A small protein surface that mixes charges of both signs with a few greasy residues is awkward to bind. A side chain that pairs with an acid may sit close to a base, and a greasy patch rewards only what fits against it without stranding polar groups. The target here, an AlpA family transcriptional regulator from Alphaproteobacteria (the sequence may be one domain of it), poses that problem. The binder is a nanobody, a single antibody domain that makes contact mainly through three loops, CDR1, CDR2 and CDR3. Everything reported below, structures and outcomes alike, was computed by a structure prediction model and has not been tested at the bench.

Target sequence: MTPDNDNLPRMMSAKEAAIATSLSRTLLFFMSKEGEFPQPVQLGKKRIGYVRAEVDAWLDQRIADRAA

Starting nanobody: QVQLQESGGGLVQAGGSLRLSCAASGNIRRIIRTGWYRQAPGKEREFVASINQFGQTNYADSVKGRFTISRDNAKNTVYLQMNSLKPEDTAVYYCAVKARLRPYSLDPDIYWGQGTQVTVSS

Here is the predicted structure of the unmutated complex.
Amino acid sequence: MTPDNDNLPRMMSAKEAAIATSLSRTLLFFMSKEGEFPQPVQLGKKRIGYVRAEVDAWLDQRIADRAA
Amino acid sequence: QVQLQESGGGLVQAGGSLRLSCAASGNIRRIIRTGWYRQAPGKEREFVASINQFGQTNYADSVKGRFTISRDNAKNTVYLQMNSLKPEDTAVYYCAVKARLRPYSLDPDIYWGQGTQVTVSS
């Protein structure tokens, strides 16, 4: 919880999510279908995005799982 | 080692309701997804409903609006509330859990319950 985070958009594009996770857009989509990654939100007829807070929480979870 | 305790099946009249429970126990690090499947005599097992680790749900078209899947994280239990039951809902219902175990495992595995009978009389 820092002032810099207050200005981040609520949604990530598929490209932004791929950059944030270092995974391909295609892999993220397949992982979401398997329940491993948060499901995308349909933002337009041919456009999906991911909720930033959910992607961030997923990353935190993956980092925490490393310690376990 | 994952053990699944299914409960809540039984005999009910058409239009009635039942609530199935699937309690997971064992050396579980993280449950990725829990789902319900059913198999009627002479038919293949079919998907009914699922809920993933993020609380996102999916339903087969045949049960949408009548069945609701939910989760109680404190009890590590997933429920299937079945309303407006029809004779065609008669089947053995199976809980399936996709989970990662302790110690650390790279890939999740799928574990199945023994099944619980649901019979809907006309």

Residues are numbered sequentially along each chain. On the target, the site offers the acids E34, E36, E54 and D65, the bases K33, R62 and R66, and a greasy patch of F37, P38 and W58. In the binder, CDR1 residues near position 30, CDR2 residues in the fifties and CDR3 residues from about 98 to 108 are the ones varied. The starting design, the first parent, had no pose that could be trusted, so its contacts could not be read.

## Mutant 1: R30A and Y104F

This mutant combined R to A at position 30, in CDR1, with Y to F at position 104, in CDR3. The double mutant was predicted to be a weaker binder than the parent, which was kept. The first mutation removed a long, positively charged side chain; the second removed only a hydroxyl from an aromatic ring. Neither parent nor mutant was placed reliably against the target, so no contact explains the result, and the two mutations cannot be told apart.

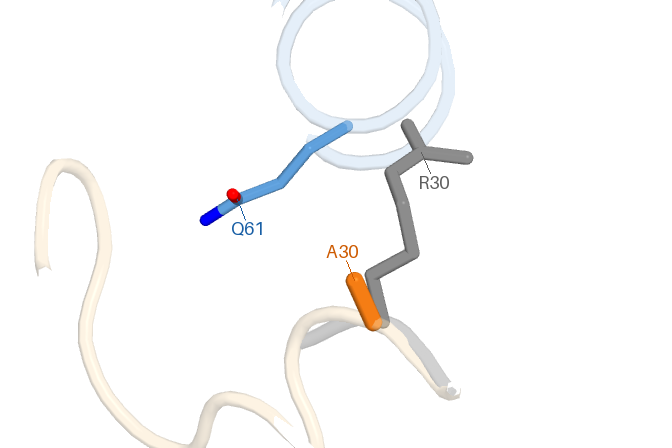
The R to A mutation at position 30, with the old side chain in gray, the new one in orange and the target's Q61 in blue. Here and below, any dashes link polar atoms that lie close in one sampled model; some don't hold up in repeat predictions, and the text doesn't count them.

## Mutant 2: R30L and Q56R

Here R30 became L, and Q to R at position 56 put a positive charge into CDR2. Assessed by prediction, the mutant underperformed the parent, which stayed in place. Leucine is greasy where arginine is charged, while arginine at 56 is longer than glutamine and charged. With no dependable pose on either side of the comparison, the cause remained open.

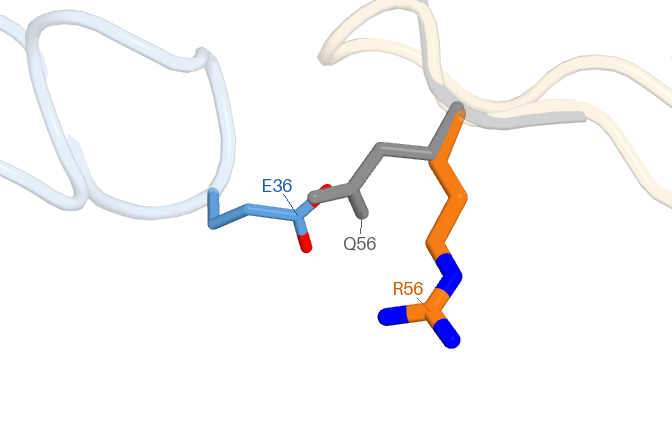
The Q to R mutation at position 56, shown with the target's E36.

## Mutant 3: K98R and R100E

Both mutations lay in CDR3: K to R at position 98, which kept the positive charge, and R to E at position 100, which reversed it. Set against the parent, the mutant was a weaker binder of the target by prediction, and the parent was retained. The charge reversal was the more drastic change in chemistry, but the pair was not separated, and again there were no reliable contacts to consult.

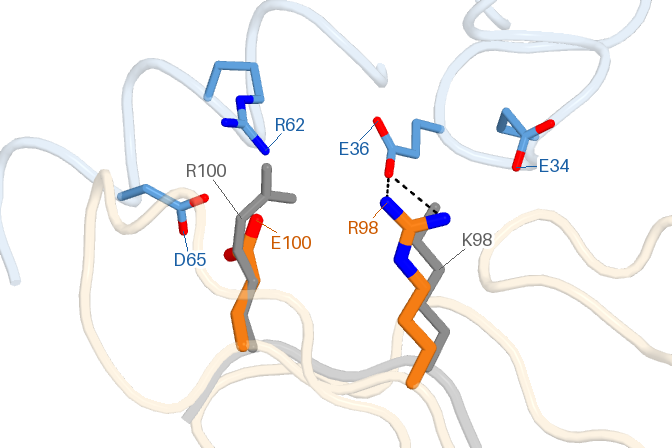
The K to R mutation at position 98 and the R to E mutation at position 100, shown with the target's E34, E36, R62 and D65.

## Mutant 4: R29Y

A single mutation, R to Y at position 29 in CDR1, replaced a charged chain with an aromatic ring carrying a hydroxyl. This mutant was predicted to be a stronger binder than the parent, and it became the new parent. Y29 formed a hydrogen bond to the target's D65 and rested against D65 and A68. The old contacts of R29 were unknown, but a tyrosine can plausibly serve both an acid and a small greasy neighbor, as it did here.

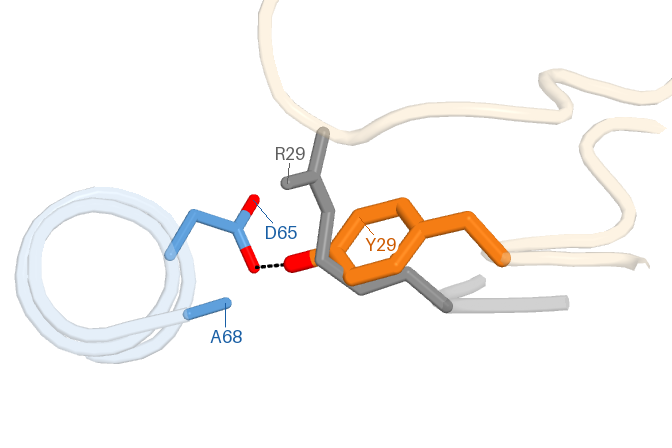
The R to Y mutation at position 29, shown with the target's D65 and A68.

## Mutant 5: F54N and Q56F

Two CDR2 positions changed together: F to N at position 54 and Q to F at position 56. Assessed by prediction, the mutant fell far short of the parent, which was kept. In the parent, F54 lay against the target's E36, F37, P38 and W58. Q56 packed on P38 and Q39, and its side chain hydrogen-bonded to E54 and to the backbone of Q39. The mutant had no reliable pose. The likely reason is a mismatch at both places, with a polar group set at the greasy patch and a ring that cannot hydrogen-bond put where an amide had done so.

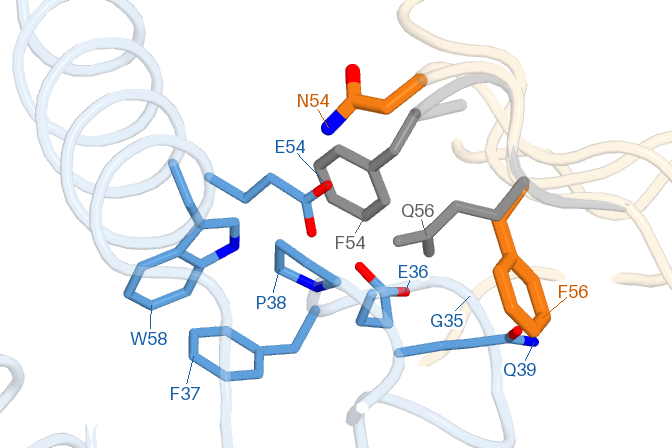
The F to N mutation at position 54 and the Q to F mutation at position 56, shown with the target's G35, E36, F37, P38, Q39, E54 and W58.

## Mutant 6: N52T and F54R

This CDR2 pair joined N to T at position 52 with F to R at position 54. Set against the parent, the mutant was predicted to be a far weaker binder of the target, and the parent stood. N52 had made only slight contact with the target's G35 and Q39, whereas F54 covered the greasy patch. No trustworthy pose survived. Arginine's charge probably suited that patch poorly, though the pair does not prove which mutation did the damage.

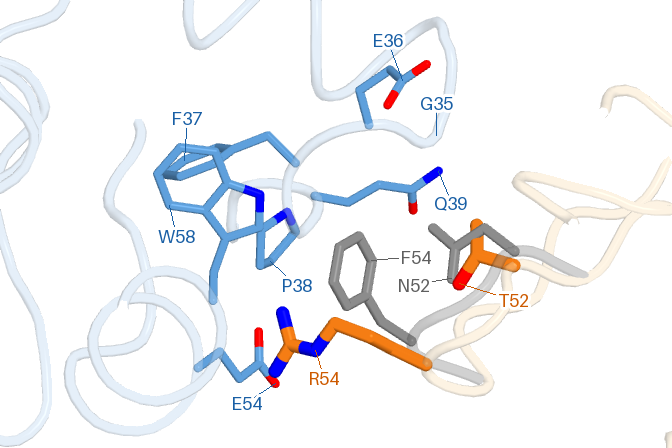
The N to T mutation at position 52 and the F to R mutation at position 54, shown with the target's G35, E36, F37, P38, Q39, E54 and W58.

## Mutant 7: Y29L and R33A

In CDR1, Y29 became L and R33 became A. The double mutant was predicted to be a weaker binder than the parent, which was not replaced. L29 still rested on the target's D65 and A68 but lost the hydrogen bond to D65. R33 had used its side chain to hydrogen-bond to the backbone of the target's K33 and E34; A33 made no lasting contact. Elsewhere, Q56 lost its hydrogen bond to E54, and Y104 lost one to the backbone of R66. Smaller side chains at both positions probably left less to hold the loop in place.

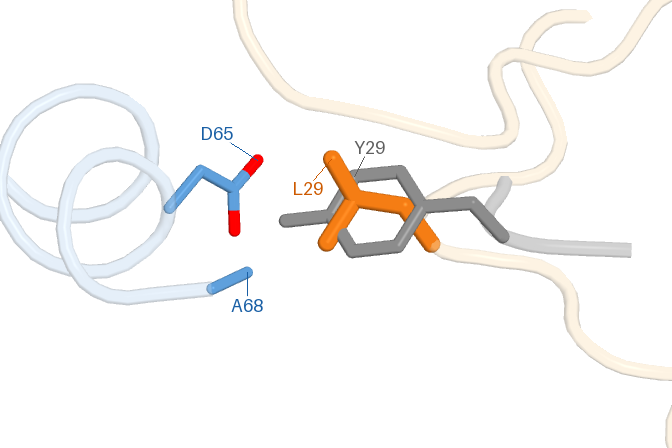
The Y to L mutation at position 29, shown with the target's D65 and A68.

## Mutant 8: Q56E and P108T

Q to E at position 56 exchanged an amide for an acid, and P to T at position 108, in CDR3, exchanged a rigid residue for a small polar one. Assessed by prediction, the mutant performed far worse than the parent, which remained. Q56 had hydrogen-bonded to the target's E54, while P108 had only grazed E36. The pose was lost. A negative charge brought near E54 would be expected to repel it, which may explain much of the fall.

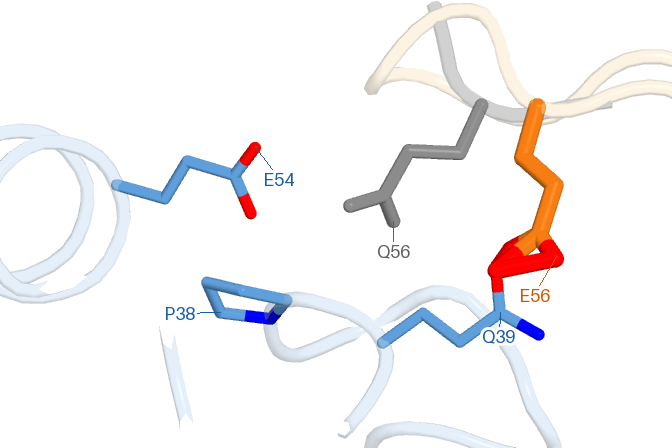
The Q to E mutation at position 56, shown with the target's P38, Q39 and E54.

## Mutant 9: Y104F and L106F

Two CDR3 mutations were made: Y to F at position 104 and L to F at position 106. Set against the parent, the mutant was a stronger binder of the target by prediction, and it became the new parent. The side chain of Y104 had hydrogen-bonded to the backbone of the target's R66. F104 gave that up and packed on D65 and R66 instead. Position 106 had no lasting contact before or after. The broader packing at 104 may have repaid the lost hydrogen bond, but the share owed to F106 is unknown.

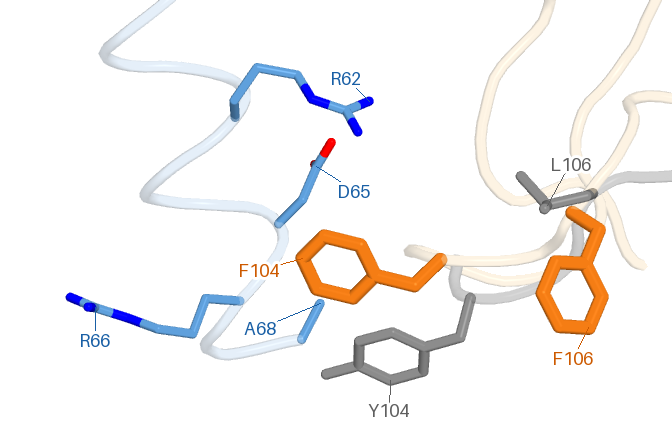
The Y to F mutation at position 104 and the L to F mutation at position 106, shown with the target's R62, D65, R66 and A68.

## Mutant 10: R30K and P108R

R to K at position 30 kept the charge in CDR1, and P to R at position 108 added one in CDR3. This mutant was predicted to be a weaker binder than the parent, which was kept. R30 had packed on the target's Q61 and formed a salt bridge with D65; K30 kept the salt bridge but not the packing. R108 gained both packing and a salt bridge with E36, where P108 had made only slight contact. The gain evidently did not pay for the whole change, and the contacts only partly explain why.

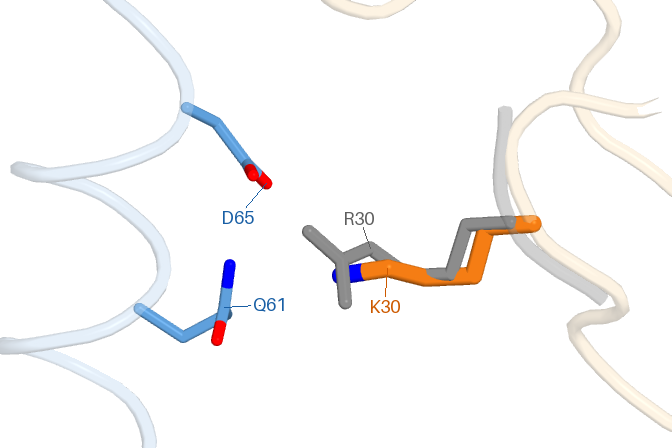
The R to K mutation at position 30, shown with the target's Q61 and D65.

## Mutant 11: R33S and N58D

The mutations were R to S at position 33 in CDR1 and N to D at position 58 in CDR2. Assessed by prediction, the mutant underperformed the parent, which held its place. In this parent, R33 made only light contact with the target's K33 and E34, and N58 the same with Q39. Both contacts vanished. Serine is probably too short to reach what arginine had touched, but such faint contacts explain the result only in part.

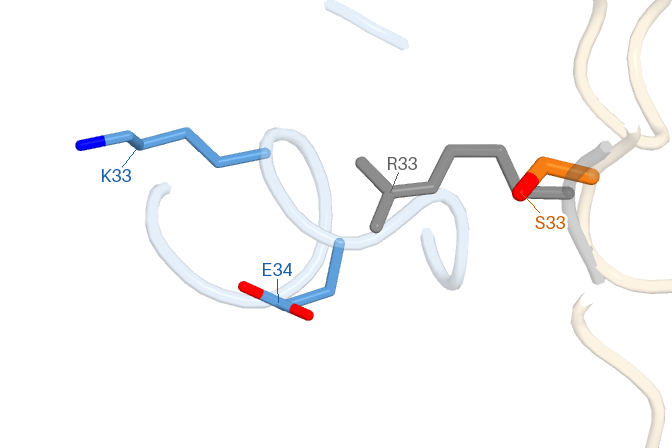
The R to S mutation at position 33, shown with the target's K33 and E34.

## Mutant 12: Q56H

This mutant carried one mutation, Q to H at position 56. Set against the parent, it was predicted to be a far weaker binder of the target, and the parent was retained. Q56 had packed on the target's Q39 and hydrogen-bonded to that residue's backbone. With histidine there, no reliable pose remained. Because nothing else changed, the loss belongs to this position: a ring, even a polar one, seems not to replace the slim, flexible amide.

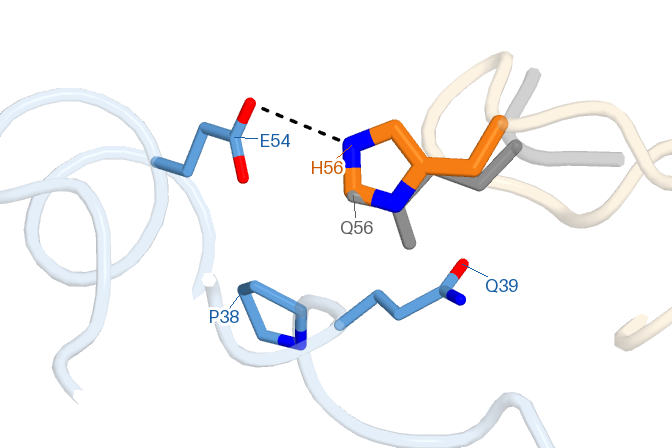
The Q to H mutation at position 56, shown with the target's P38, Q39 and E54.

## Mutant 13: R30L and I32L

Both mutations fell in CDR1: R to L at position 30 and I to L at position 32. The double mutant was predicted to be a far weaker binder than the parent, which stayed. R30 had packed on the target's Q61 and paired with D65, while I32 had packed on G35 and E36. The mutant had no dependable pose. Leucine cannot form a salt bridge with D65, a probable part of the cause, although the change at 32 was not tested alone.

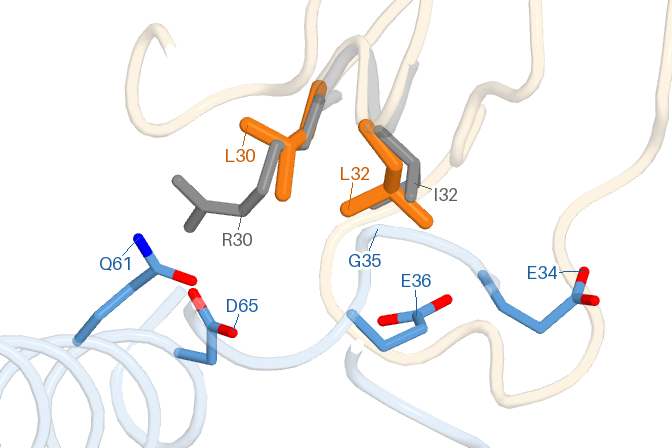
The R to L mutation at position 30 and the I to L mutation at position 32, shown with the target's E34, G35, E36, Q61 and D65.

## Mutant 14: I32T and R33L

In the same loop, I32 became T and R33 became L. Assessed by prediction, the mutant outperformed the parent and took its place. T32 kept the packing on the target's G35 and E36 and added a side-chain hydrogen bond to the backbone of E34. L33 packed on E34, where R33 had made only light contact. Elsewhere, Q53 gained a hydrogen bond to Q61, K98 packed on E34, and R100 formed a salt bridge with D65. Threonine, both polar and partly greasy, plausibly suited its mixed surroundings, but the pair shares the credit.

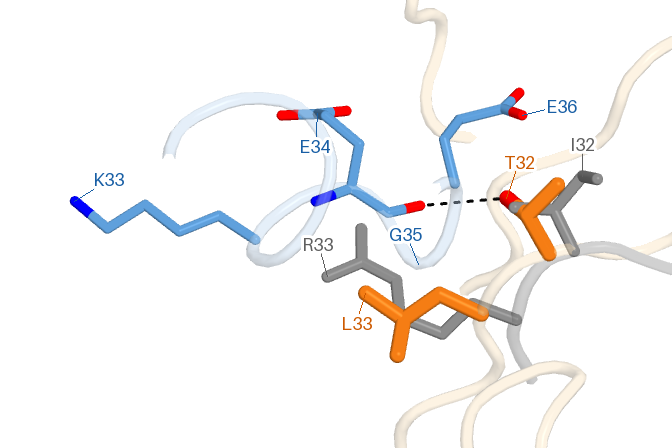
The I to T mutation at position 32 and the R to L mutation at position 33, shown with the target's K33, E34, G35 and E36.

## Mutant 15: Y29F and L101F

Y to F at position 29 removed a hydroxyl from CDR1, and L to F at position 101 placed a ring in CDR3. Set against the parent, the mutant was a stronger binder of the target by prediction, and it became the new parent. F29 lost the hydrogen bond to the target's D65 but still packed on D65 and A68. F101, like L101, made no lasting contact. Elsewhere, P103 came to pack on D65, F104 on R62 and F106 on F30. This added packing may have outweighed the lost hydrogen bond; which mutation brought it about is unresolved.

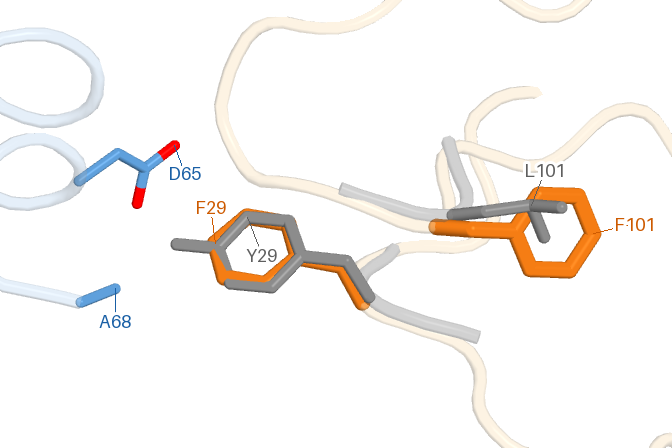
The Y to F mutation at position 29 and the L to F mutation at position 101, shown with the target's D65 and A68.

## Mutant 16: R30H and F104Y

R to H at position 30 was joined by F to Y at position 104, which restored the original tyrosine. The mutant was predicted to be a far weaker binder than the parent, which was kept. H30 lost both the packing on the target's Q61 and the salt bridge with D65. Y104 regained a hydrogen bond to the backbone of R66 but no longer packed on D65. F29 also let go of D65 and A68, and Q53 lost its hydrogen bond to Q61, while F106 gained packing on M31. Histidine is shorter than arginine and mostly uncharged at neutral pH, a likely reason for the lost salt bridge.

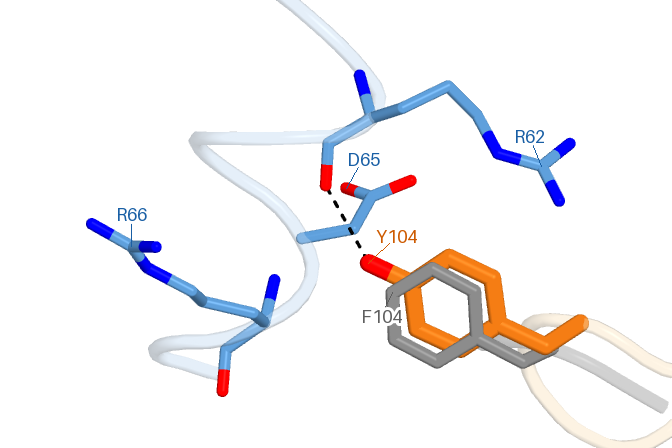
The F to Y mutation at position 104, shown with the target's R62, D65 and R66.

## The final design

The best design was the mutant carrying Y29F and L101F on top of the earlier accepted mutations. It was predicted to bind far better than the starting nanobody, with moderate confidence in its modelled interface.

Final nanobody: QVQLQESGGGLVQAGGSLRLSCAASGNIFRITLTGWYRQAPGKEREFVASINQFGQTNYADSVKGRFTISRDNAKNTVYLQMNSLKPEDTAVYYCAVKARFRPFSFDPDIYWGQGTQVTVSS

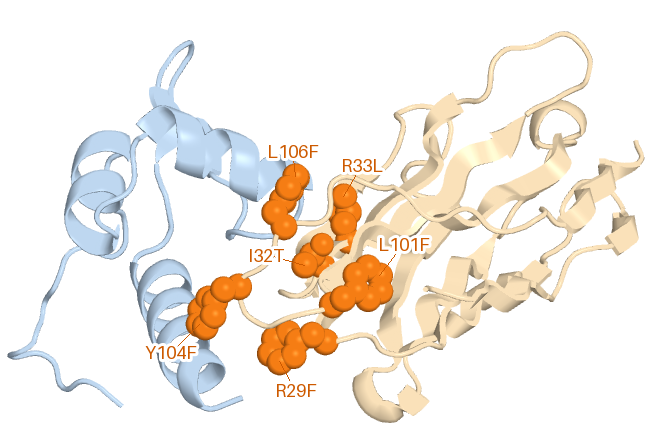
The whole final complex, with the target in pale blue, the binder in pale orange, and the side chains that differ from the start as orange spheres.

## What this target wants from a binder

The predictions favor an aromatic residue at position 54, set against the target's E36, F37, P38 and W58; both mutants that put a polar or charged residue there fell far behind, though each carried a second mutation. They favor glutamine at 56, beside Q39 and E54. Histidine alone was enough to lose the pose, and arginine, phenylalanine and glutamate all appeared in weaker pairs.

In CDR1, arginine at 30 matched D65 and Q61, and every pair that replaced it, even with lysine, was predicted to be weaker. An aromatic ring at 29 suited D65 and A68, with or without its hydroxyl. Threonine at 32 and leucine at 33 were favored together, near E34, G35 and E36, whereas alanine or serine at 33 came with weaker predictions.

In CDR3, phenylalanine at 104 packed on R62, D65 and R66. It appeared in one weaker pair before any pose could be trusted, then in a stronger one, so its value probably depends on context. Phenylalanine at 106 reached F30 in the final model, while the role of 101 remains unclear. Positive charges at 98 and 100 faced the acids E34, E36 and D65, although R100 also sat close to the like-charged R62.

What the predictions advise against is a charged or small polar residue at the greasy patch, an acid near E54, and the loss of arginine at 30. They also caution against counting contacts: a new salt bridge at 108 did not rescue its mutant, and two hydrogen bonds were given up in mutants that were predicted to bind better.